Our target was a Rieske domain-containing protein from Rikenellaceae, or possibly a single domain of it. The site combined exposed hydrophobic side chains on strands and loops with polar and charged neighbours.

Target sequence: MKTRSAIIAIAVLSFLGCAKEEKPVLPQTMVNLAISLTDPSYILLQNPLTAAKVSYFNALPVGYLGNGVIIVNTGTGYNAFDATCTNQDRKSITIVDQFFGECPVCKTRYNLLNGYAEGKGNLHLQRYNVTPNGNTLYVHN

We began with this 63-residue, three-helix minibinder: NNEDRERDFLEEIAQALEAIKKLPPAQRRKKIKILRRLVKSQGFSEEATKEVNEILDEVEAEN

In silico complex, binder last:
Amino acid sequence: MKTRSAIIAIAVLSFLGCAKEEKPVLPQTMVNLAISLTDPSYILLQNPLTAAKVSYFNALPVGYLGNGVIIVNTGTGYNAFDATCTNQDRKSITIVDQFFGECPVCKTRYNLLNGYAEGKGNLHLQRYNVTPNGNTLYVHN
Amino acid sequence: NNEDRERDFLEEIAQALEAIKKLPPAQRRKKIKILRRLVKSQGFSEEATKEVNEILDEVEAEN
């Protein structure tokens, strides 16, 4: 009972926070892409707790080093992350077990809900903004 | 800091649960399983982890 009230109260009070600024964790990269939620590759994103990786936009690789951008449905909105492993290898992470990102080299796993690495405190993926408009998601920095 | 991250995660879980509650029970159970793995992976305090898991138990048990 108290726990449910605490969760609801936290959600209500979130509007009091100023815009959160995160320090960049990768070198500056231009990200400006769009995907359609009616595209067979991305239609899964209409469901909560799903993730998809975008590797190309207009035939060009996207994300830092062309490693891609991961878009996730959080249940009430969307988050986007650069697919570059932020530990050591700068390799493109893969989506595993539906909602984790895993580096193929160092095996670091990232929680795709918020981009944070499992068991590595403040290690996290580079985040991008998502602006939904109808069936289109615009991902940009 | 650790308290800010825990608060942010609790907000994320609450938002995800709003959508999950609307799913049919079988689908809801599958998404709850994902949330439990996310909670386990975050390394939060025992108190926060217990509280979140209790909420997940209640949502999973709803008819």

The structures were computed rather than measured, so every effect on binding is a prediction.

At the start, the binder's first helix ran past target Tyr116, Leu113, Thr76 and Pro48. Its second lay against Leu49, Phe99 and Phe100, and its third reached Arg4. Each candidate was made from the best design so far, the baseline, and compared with it. All substitutions were in the binder.

## Candidate 1: positions 12 and 34

Glu12Pro with Ile34Leu gave a poorer predicted binder, and we kept the starting design. Leu34 still rested against target Leu49 and Phe99. Pro12 touched target Thr74 and Leu113 but lost glutamate's hydrogen bond to Asn114. Proline removes the charge and tends to distort a helix, making it the likelier cause, although neither substitution was tested alone.

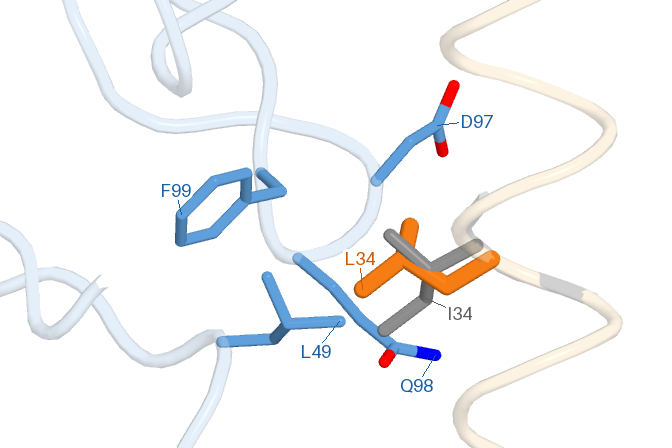
Ile34Leu beside target Leu49 and Phe99, with the old side chain in gray, the new in orange and target residues in blue. These views use one predicted model apiece and draw its polar contacts as dashes; the text counts only contacts that most of the models share.

## Candidate 2: position 38

Leu38Ile ranked higher and became the baseline. Leucine, on the second helix, had touched target Phe99, Phe100, Asn111 and Leu113; isoleucine kept only Phe100 and Asn111. Elsewhere, however, binder Arg37 gained a salt bridge to target Glu118, binder Ile34 reached Phe100, and binder Leu23 reached Pro48. Moving the side chain's branch closer to the backbone may have let the helix settle more favorably.

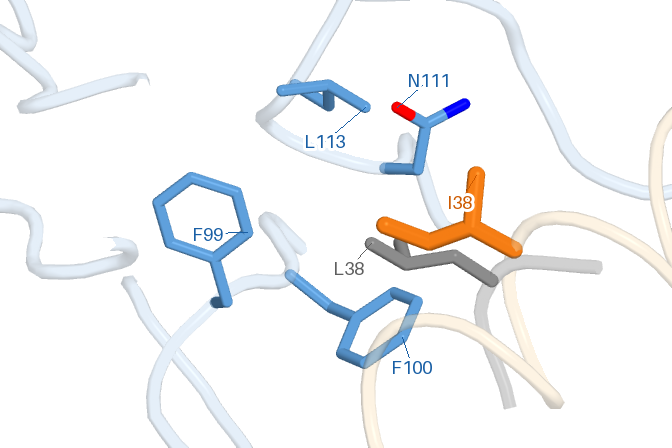
Leu38Ile among target Phe99, Phe100, Asn111 and Leu113.

## Candidate 3: positions 10 and 55

With Leu10Lys and Ile55Leu, predicted binding was essentially unchanged, so neither was kept. Binder Leu10 had leaned on target Ile7, and binder Ile55 on target Arg4 and Ile7. Neither replacement held a lasting contact, suggesting that this patch near the target's N-terminus contributed little.

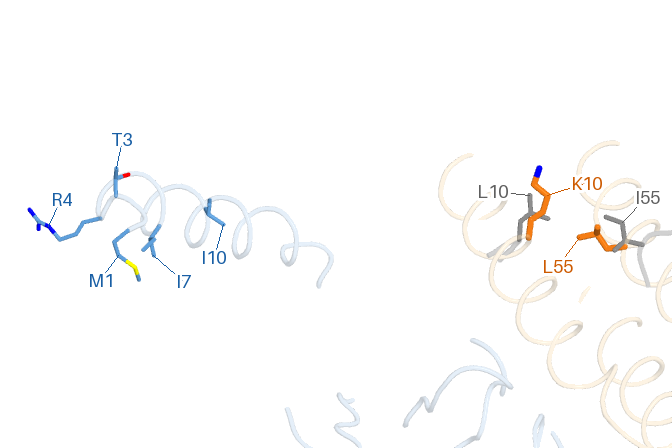
Ile55Leu and Leu10Lys near target Thr3, Arg4 and Ile7.

## Candidate 4: positions 12 and 38

Glu12Leu and Ile38Phe together were predicted to destabilize the complex greatly, and both were dropped. Leu12 lay against target Leu113 and Asn114 but could not reproduce glutamate's hydrogen bond to Asn114 or salt bridge to Arg127. Phe38 added contacts with target Phe99 and Leu113, while binder Ile34 lost Phe100. The bulky ring may have displaced its neighbours, the missing charge may have mattered, or both.

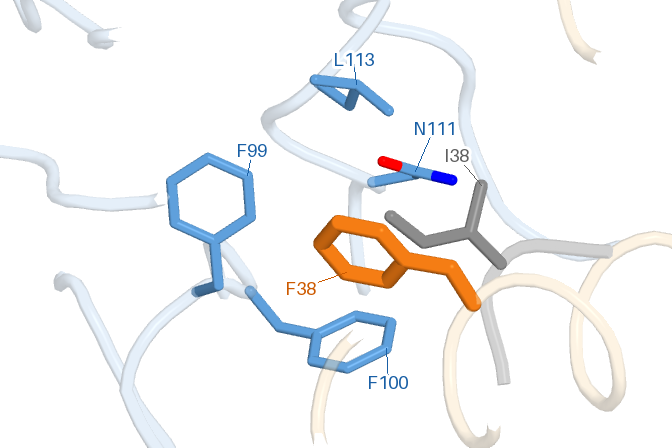
Ile38Phe with target Phe99, Phe100, Asn111 and Leu113.

## Candidate 5: positions 54 and 58

Glu54Ser with Glu58Asp ranked about level with the baseline, which stayed. Position 54 had no persistent target contact in either form. The shorter Asp58 lost the salt bridge to target Arg4, so this link from the third helix appeared dispensable.

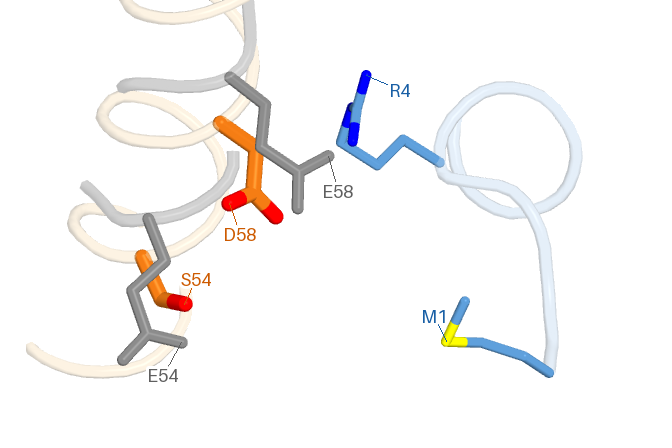
Glu58Asp and Glu54Ser with target Met1 and Arg4.

## Candidate 6: position 13

Ile13Val made no clear difference to predicted binding and was not adopted. Both side chains only grazed target Leu113 from the first helix, so trimming a carbon presumably removed little useful packing.

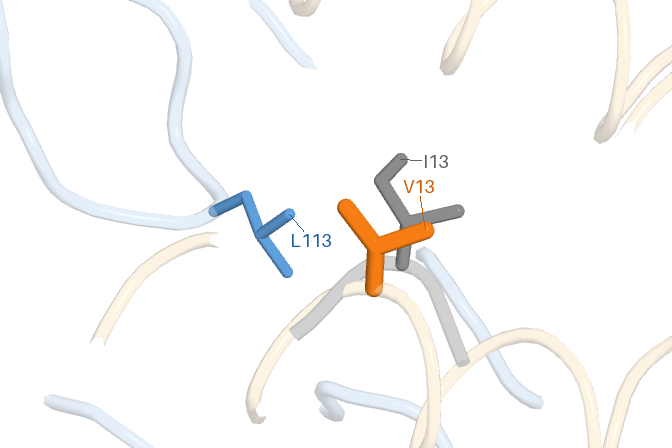
Ile13Val beside target Leu113.

## Candidate 7: position 63

Asn63Pro left the ranking much as it was, and the baseline stood. This was the binder's last residue, and neither asparagine nor proline engaged the target steadily. In a terminal loop, proline probably had little structure to disturb.

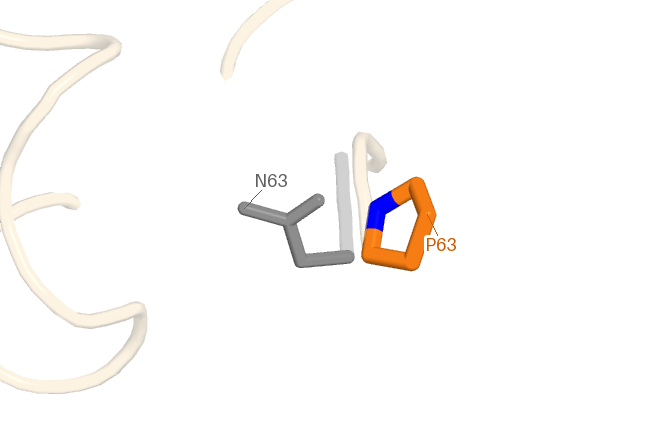
Asn63Pro, with no target residue close enough to be drawn.

## Candidate 8: positions 23 and 54

Predicted binding was reduced by Leu23Ile with Glu54Asn, and we kept neither. Binder residue 23, in a loop, still touched target Pro48, and residue 54 still had no regular partner. Farther away, binder Glu12 lost its hydrogen bond to target Asn114. A subtle shift in the pose was possible, but the contacts at the substituted positions did not explain the result.

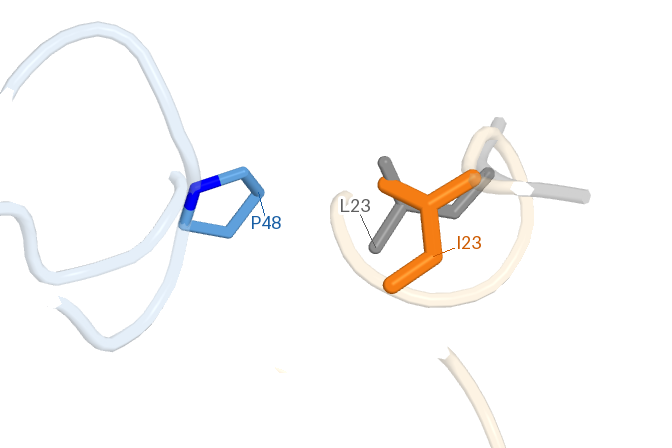
Leu23Ile next to target Pro48.

## Candidate 9: position 42

Gln42Met was neither a better nor a poorer predicted binder, so glutamine stayed. Methionine exchanged a hydrogen bond to target Asn114 for packing against the ring of Tyr116, and binder Ser41 gained a backbone hydrogen bond with target Gly119. With binder Ile34 also losing Phe100, gains and losses may have roughly cancelled.

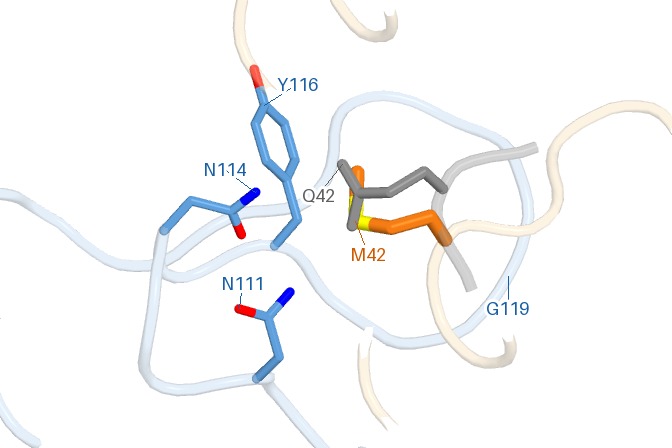
Gln42Met among target Asn111, Asn114, Tyr116 and Gly119.

## Candidate 10: positions 12 and 55

Glu12Asn with Ile55Phe ranked far lower and was discarded. In the baseline, binder Glu12 had engaged target Leu113, Asn114 and Arg127, while binder Ile55 touched target Arg4 and Ile7. The variant could not be placed reliably, so we had no new contacts to interpret. Losing the negative charge was one plausible cause, and accommodating a large ring on the third helix was another.

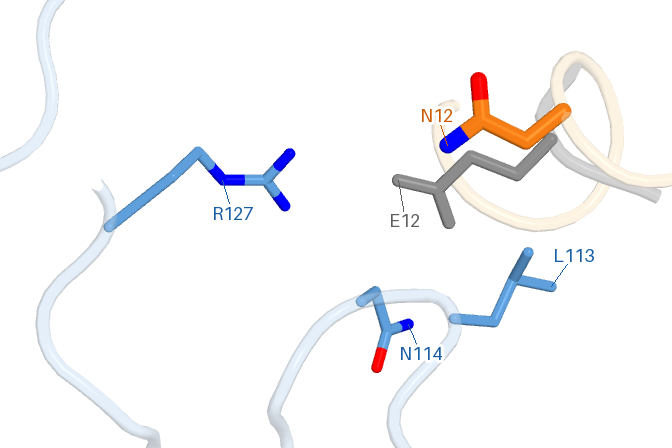
Glu12Asn, with the variant laid onto the earlier design's pose, near target Leu113, Asn114 and Arg127.

## Candidate 11: position 11

After Glu11Arg, predicted binding was about the same, and the baseline was retained. Glutamate had rested on target Phe15, whereas arginine lay against neighbouring Ser14. Neither formed a salt bridge with the target, which may be why reversing the charge was tolerated.

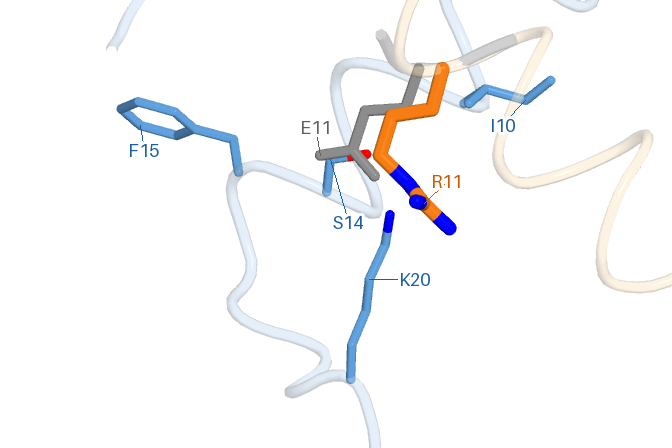
Glu11Arg near target Ser14, Phe15 and Lys20.

## Candidate 12: positions 8 and 14

Asp8Glu and Ala14Gly together had no clear effect on the ranking and were not carried forward. Although still acidic, Glu8 did not maintain aspartate's salt bridge to target Lys20. Gly14 gave up only a glancing contact with target Ile7. Neither interaction seemed essential.

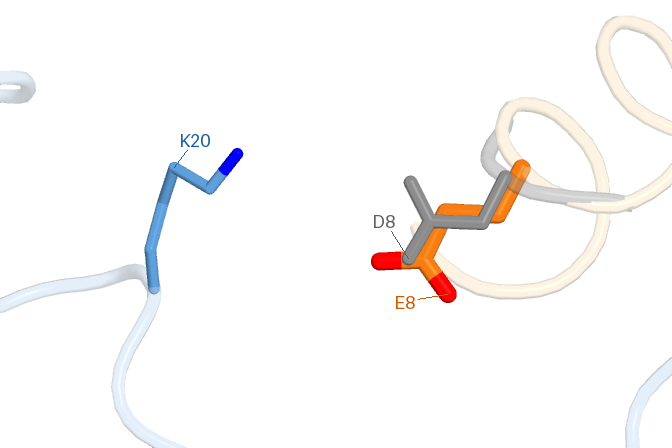
Asp8Glu beside target Lys20.

## Candidate 13: positions 35 and 58

Leu35Val with Glu58Arg produced a poorer predicted binder, leaving the baseline in place. Leucine had packed against target Leu49, which the shorter valine scarcely reached. Arg58 lost the salt bridge to target Arg4. That bridge had disappeared without a clear penalty in candidate 5, so reduced packing at position 35 was a reasonable suspect, though the new positive charge at 58 could also have contributed.

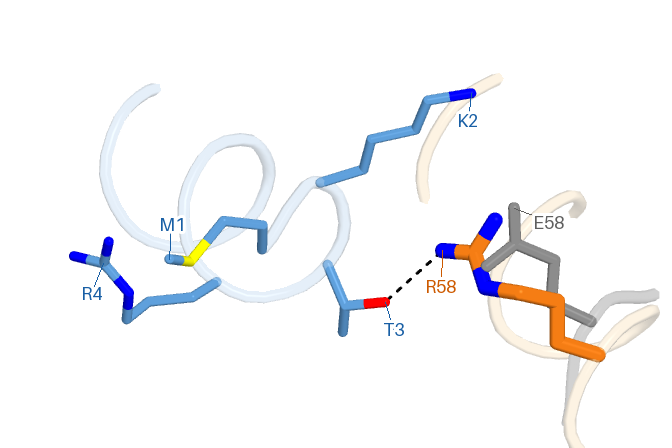
Glu58Arg with target Met1, Lys2, Thr3 and Arg4.

## Candidate 14: position 51

Glu51Gln ranked alongside the baseline and was set aside. It lost glutamate's contact with target Thr3, while binder Ile55 let go of target Ile7 and binder Glu58 lost its bridge to target Arg4. Again, the third helix's hold on the target's N-terminal region appeared to matter little.

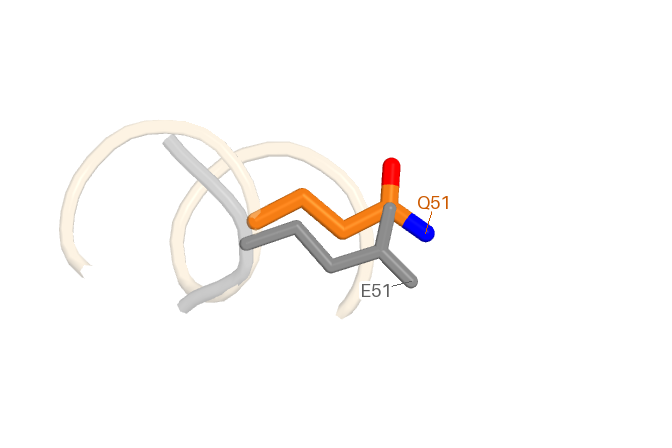
Glu51Gln, with the old binder laid onto the new pose and no target residue near enough to be drawn.

## Candidate 15: positions 12 and 19

Glu12Asp with Ala19Gly improved predicted binding, and both entered the baseline. Asp12 kept the negative charge and the contact with target Leu113, but lost the hydrogen bond to Asn114 and the salt bridge to Arg127. Binder Ala19 had sat against target Pro48 and Gly75; glycine only brushed these and Thr76.

Meanwhile, binder Ala16 gained packing against target Leu49 and a backbone-to-backbone hydrogen bond with Thr74, and binder Ile20 reached Pro48. The smaller residues may have allowed the first helix to sit closer, although we could not credit either substitution alone.

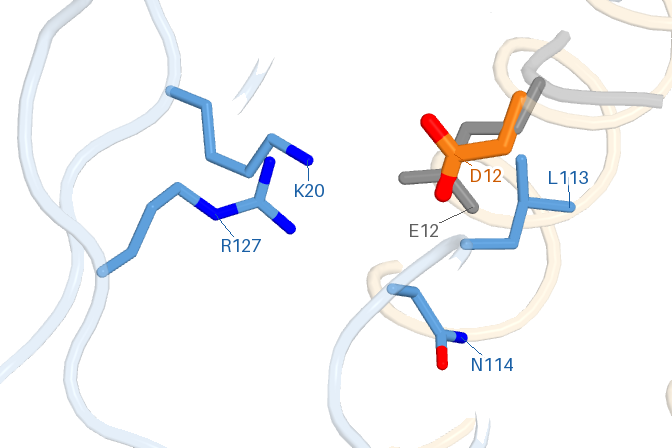
Glu12Asp with target Lys20, Leu113, Asn114 and Arg127.

## Candidate 16: positions 35 and 37

Leu35Ala with Arg37Gln was predicted to destabilize the complex and was not kept. Ala35 hardly reached target Leu49. Gln37 still lay against target Phe100 but lacked arginine's salt bridges to Asp97 and Glu118. Removing a positive charge near target Arg109 apparently did not compensate. The lost packing, the lost bridges or both could have been responsible.

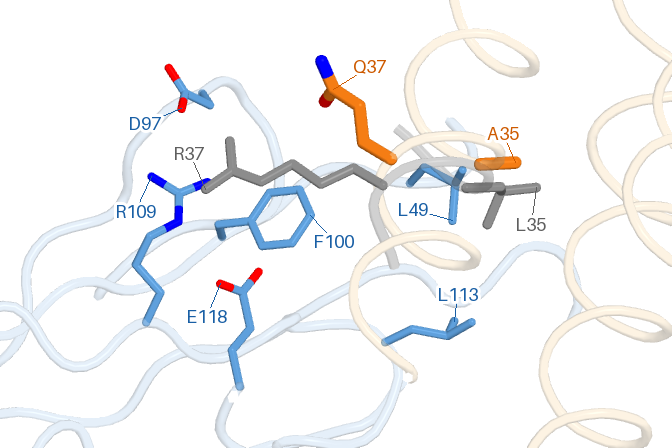
Arg37Gln and Leu35Ala among target Leu49, Asp97, Phe100, Arg109 and Glu118.

## Candidate 17: positions 5 and 42

Arg5Leu with Gln42Glu ranked lower, so the baseline held. The long Arg5 side chain had rested on target Tyr116, whereas leucine only skimmed Tyr116 and Asn122. Residue 42 switched its hydrogen bond from target Asn114 to Asn111. Since methionine had been tolerated there, losing the Asn114 bond seemed a less likely explanation than the added negative charge or the diminished packing at position 5.

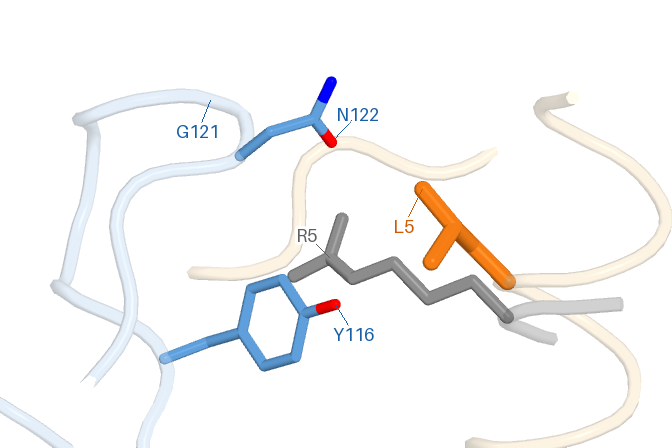
Arg5Leu near target Tyr116, Gly121 and Asn122.

## Candidate 18: position 20

Ile20Val left predicted binding effectively unchanged and was not adopted. Valine kept the contact with target Leu49 but no longer reached Pro48, suggesting that a slightly smaller hydrophobic side chain was sufficient here.

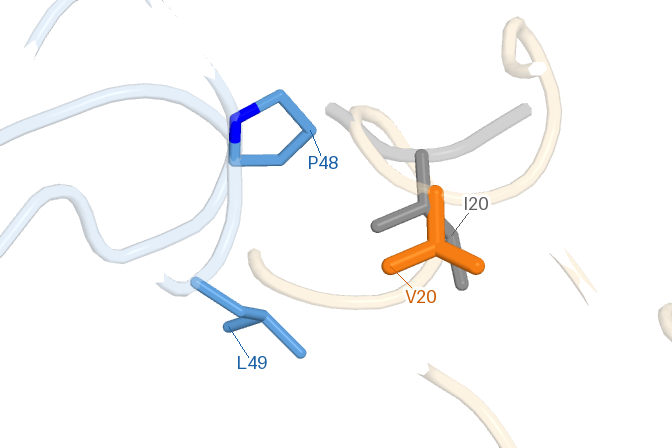
Ile20Val beside target Pro48 and Leu49.

## The final design

The best design overall was candidate 15, carrying Glu12Asp, Ala19Gly and Leu38Ile. It was a far better predicted binder than the starting design, and its interface was modelled with confidence.

Final sequence: NNEDRERDFLEDIAQALEGIKKLPPAQRRKKIKILRRIVKSQGFSEEATKEVNEILDEVEAEN

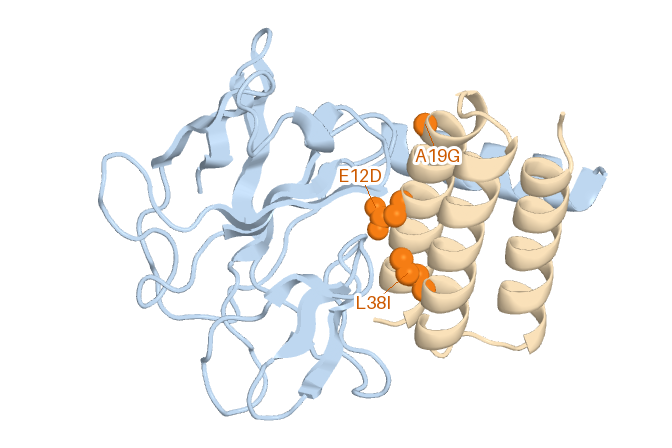
The whole final complex, with the target in pale blue, the binder in pale orange and side chains that differ from the start as orange spheres.

So what did this target want? The predictions favored an interface carried by the binder's first two helices. Binder Ala16, Ile20 and Leu35 supplied hydrophobic packing around target Leu49, while binder Ile34 covered Phe99 and Phe100. Isoleucine at 38, against target Phe100 and Asn111, was the only improvement isolated by a single substitution. Higher-ranking designs also kept binder Arg37, pairing with target Asp97 and Glu118, and binder Arg5 against Tyr116.

Along the first helix, the predictions favored a short acidic residue at 12 together with glycine at 19, where the binder passed target Pro48 and Gly75. Contacts with the target's N-terminal region and Lys20 appeared largely dispensable.

The predictions argued against proline, leucine or asparagine at binder position 12, an aromatic ring at 38, shortening Leu35, and removing the arginines at 5 and 37. Each of those warnings came from paired substitutions, so each remained an inference.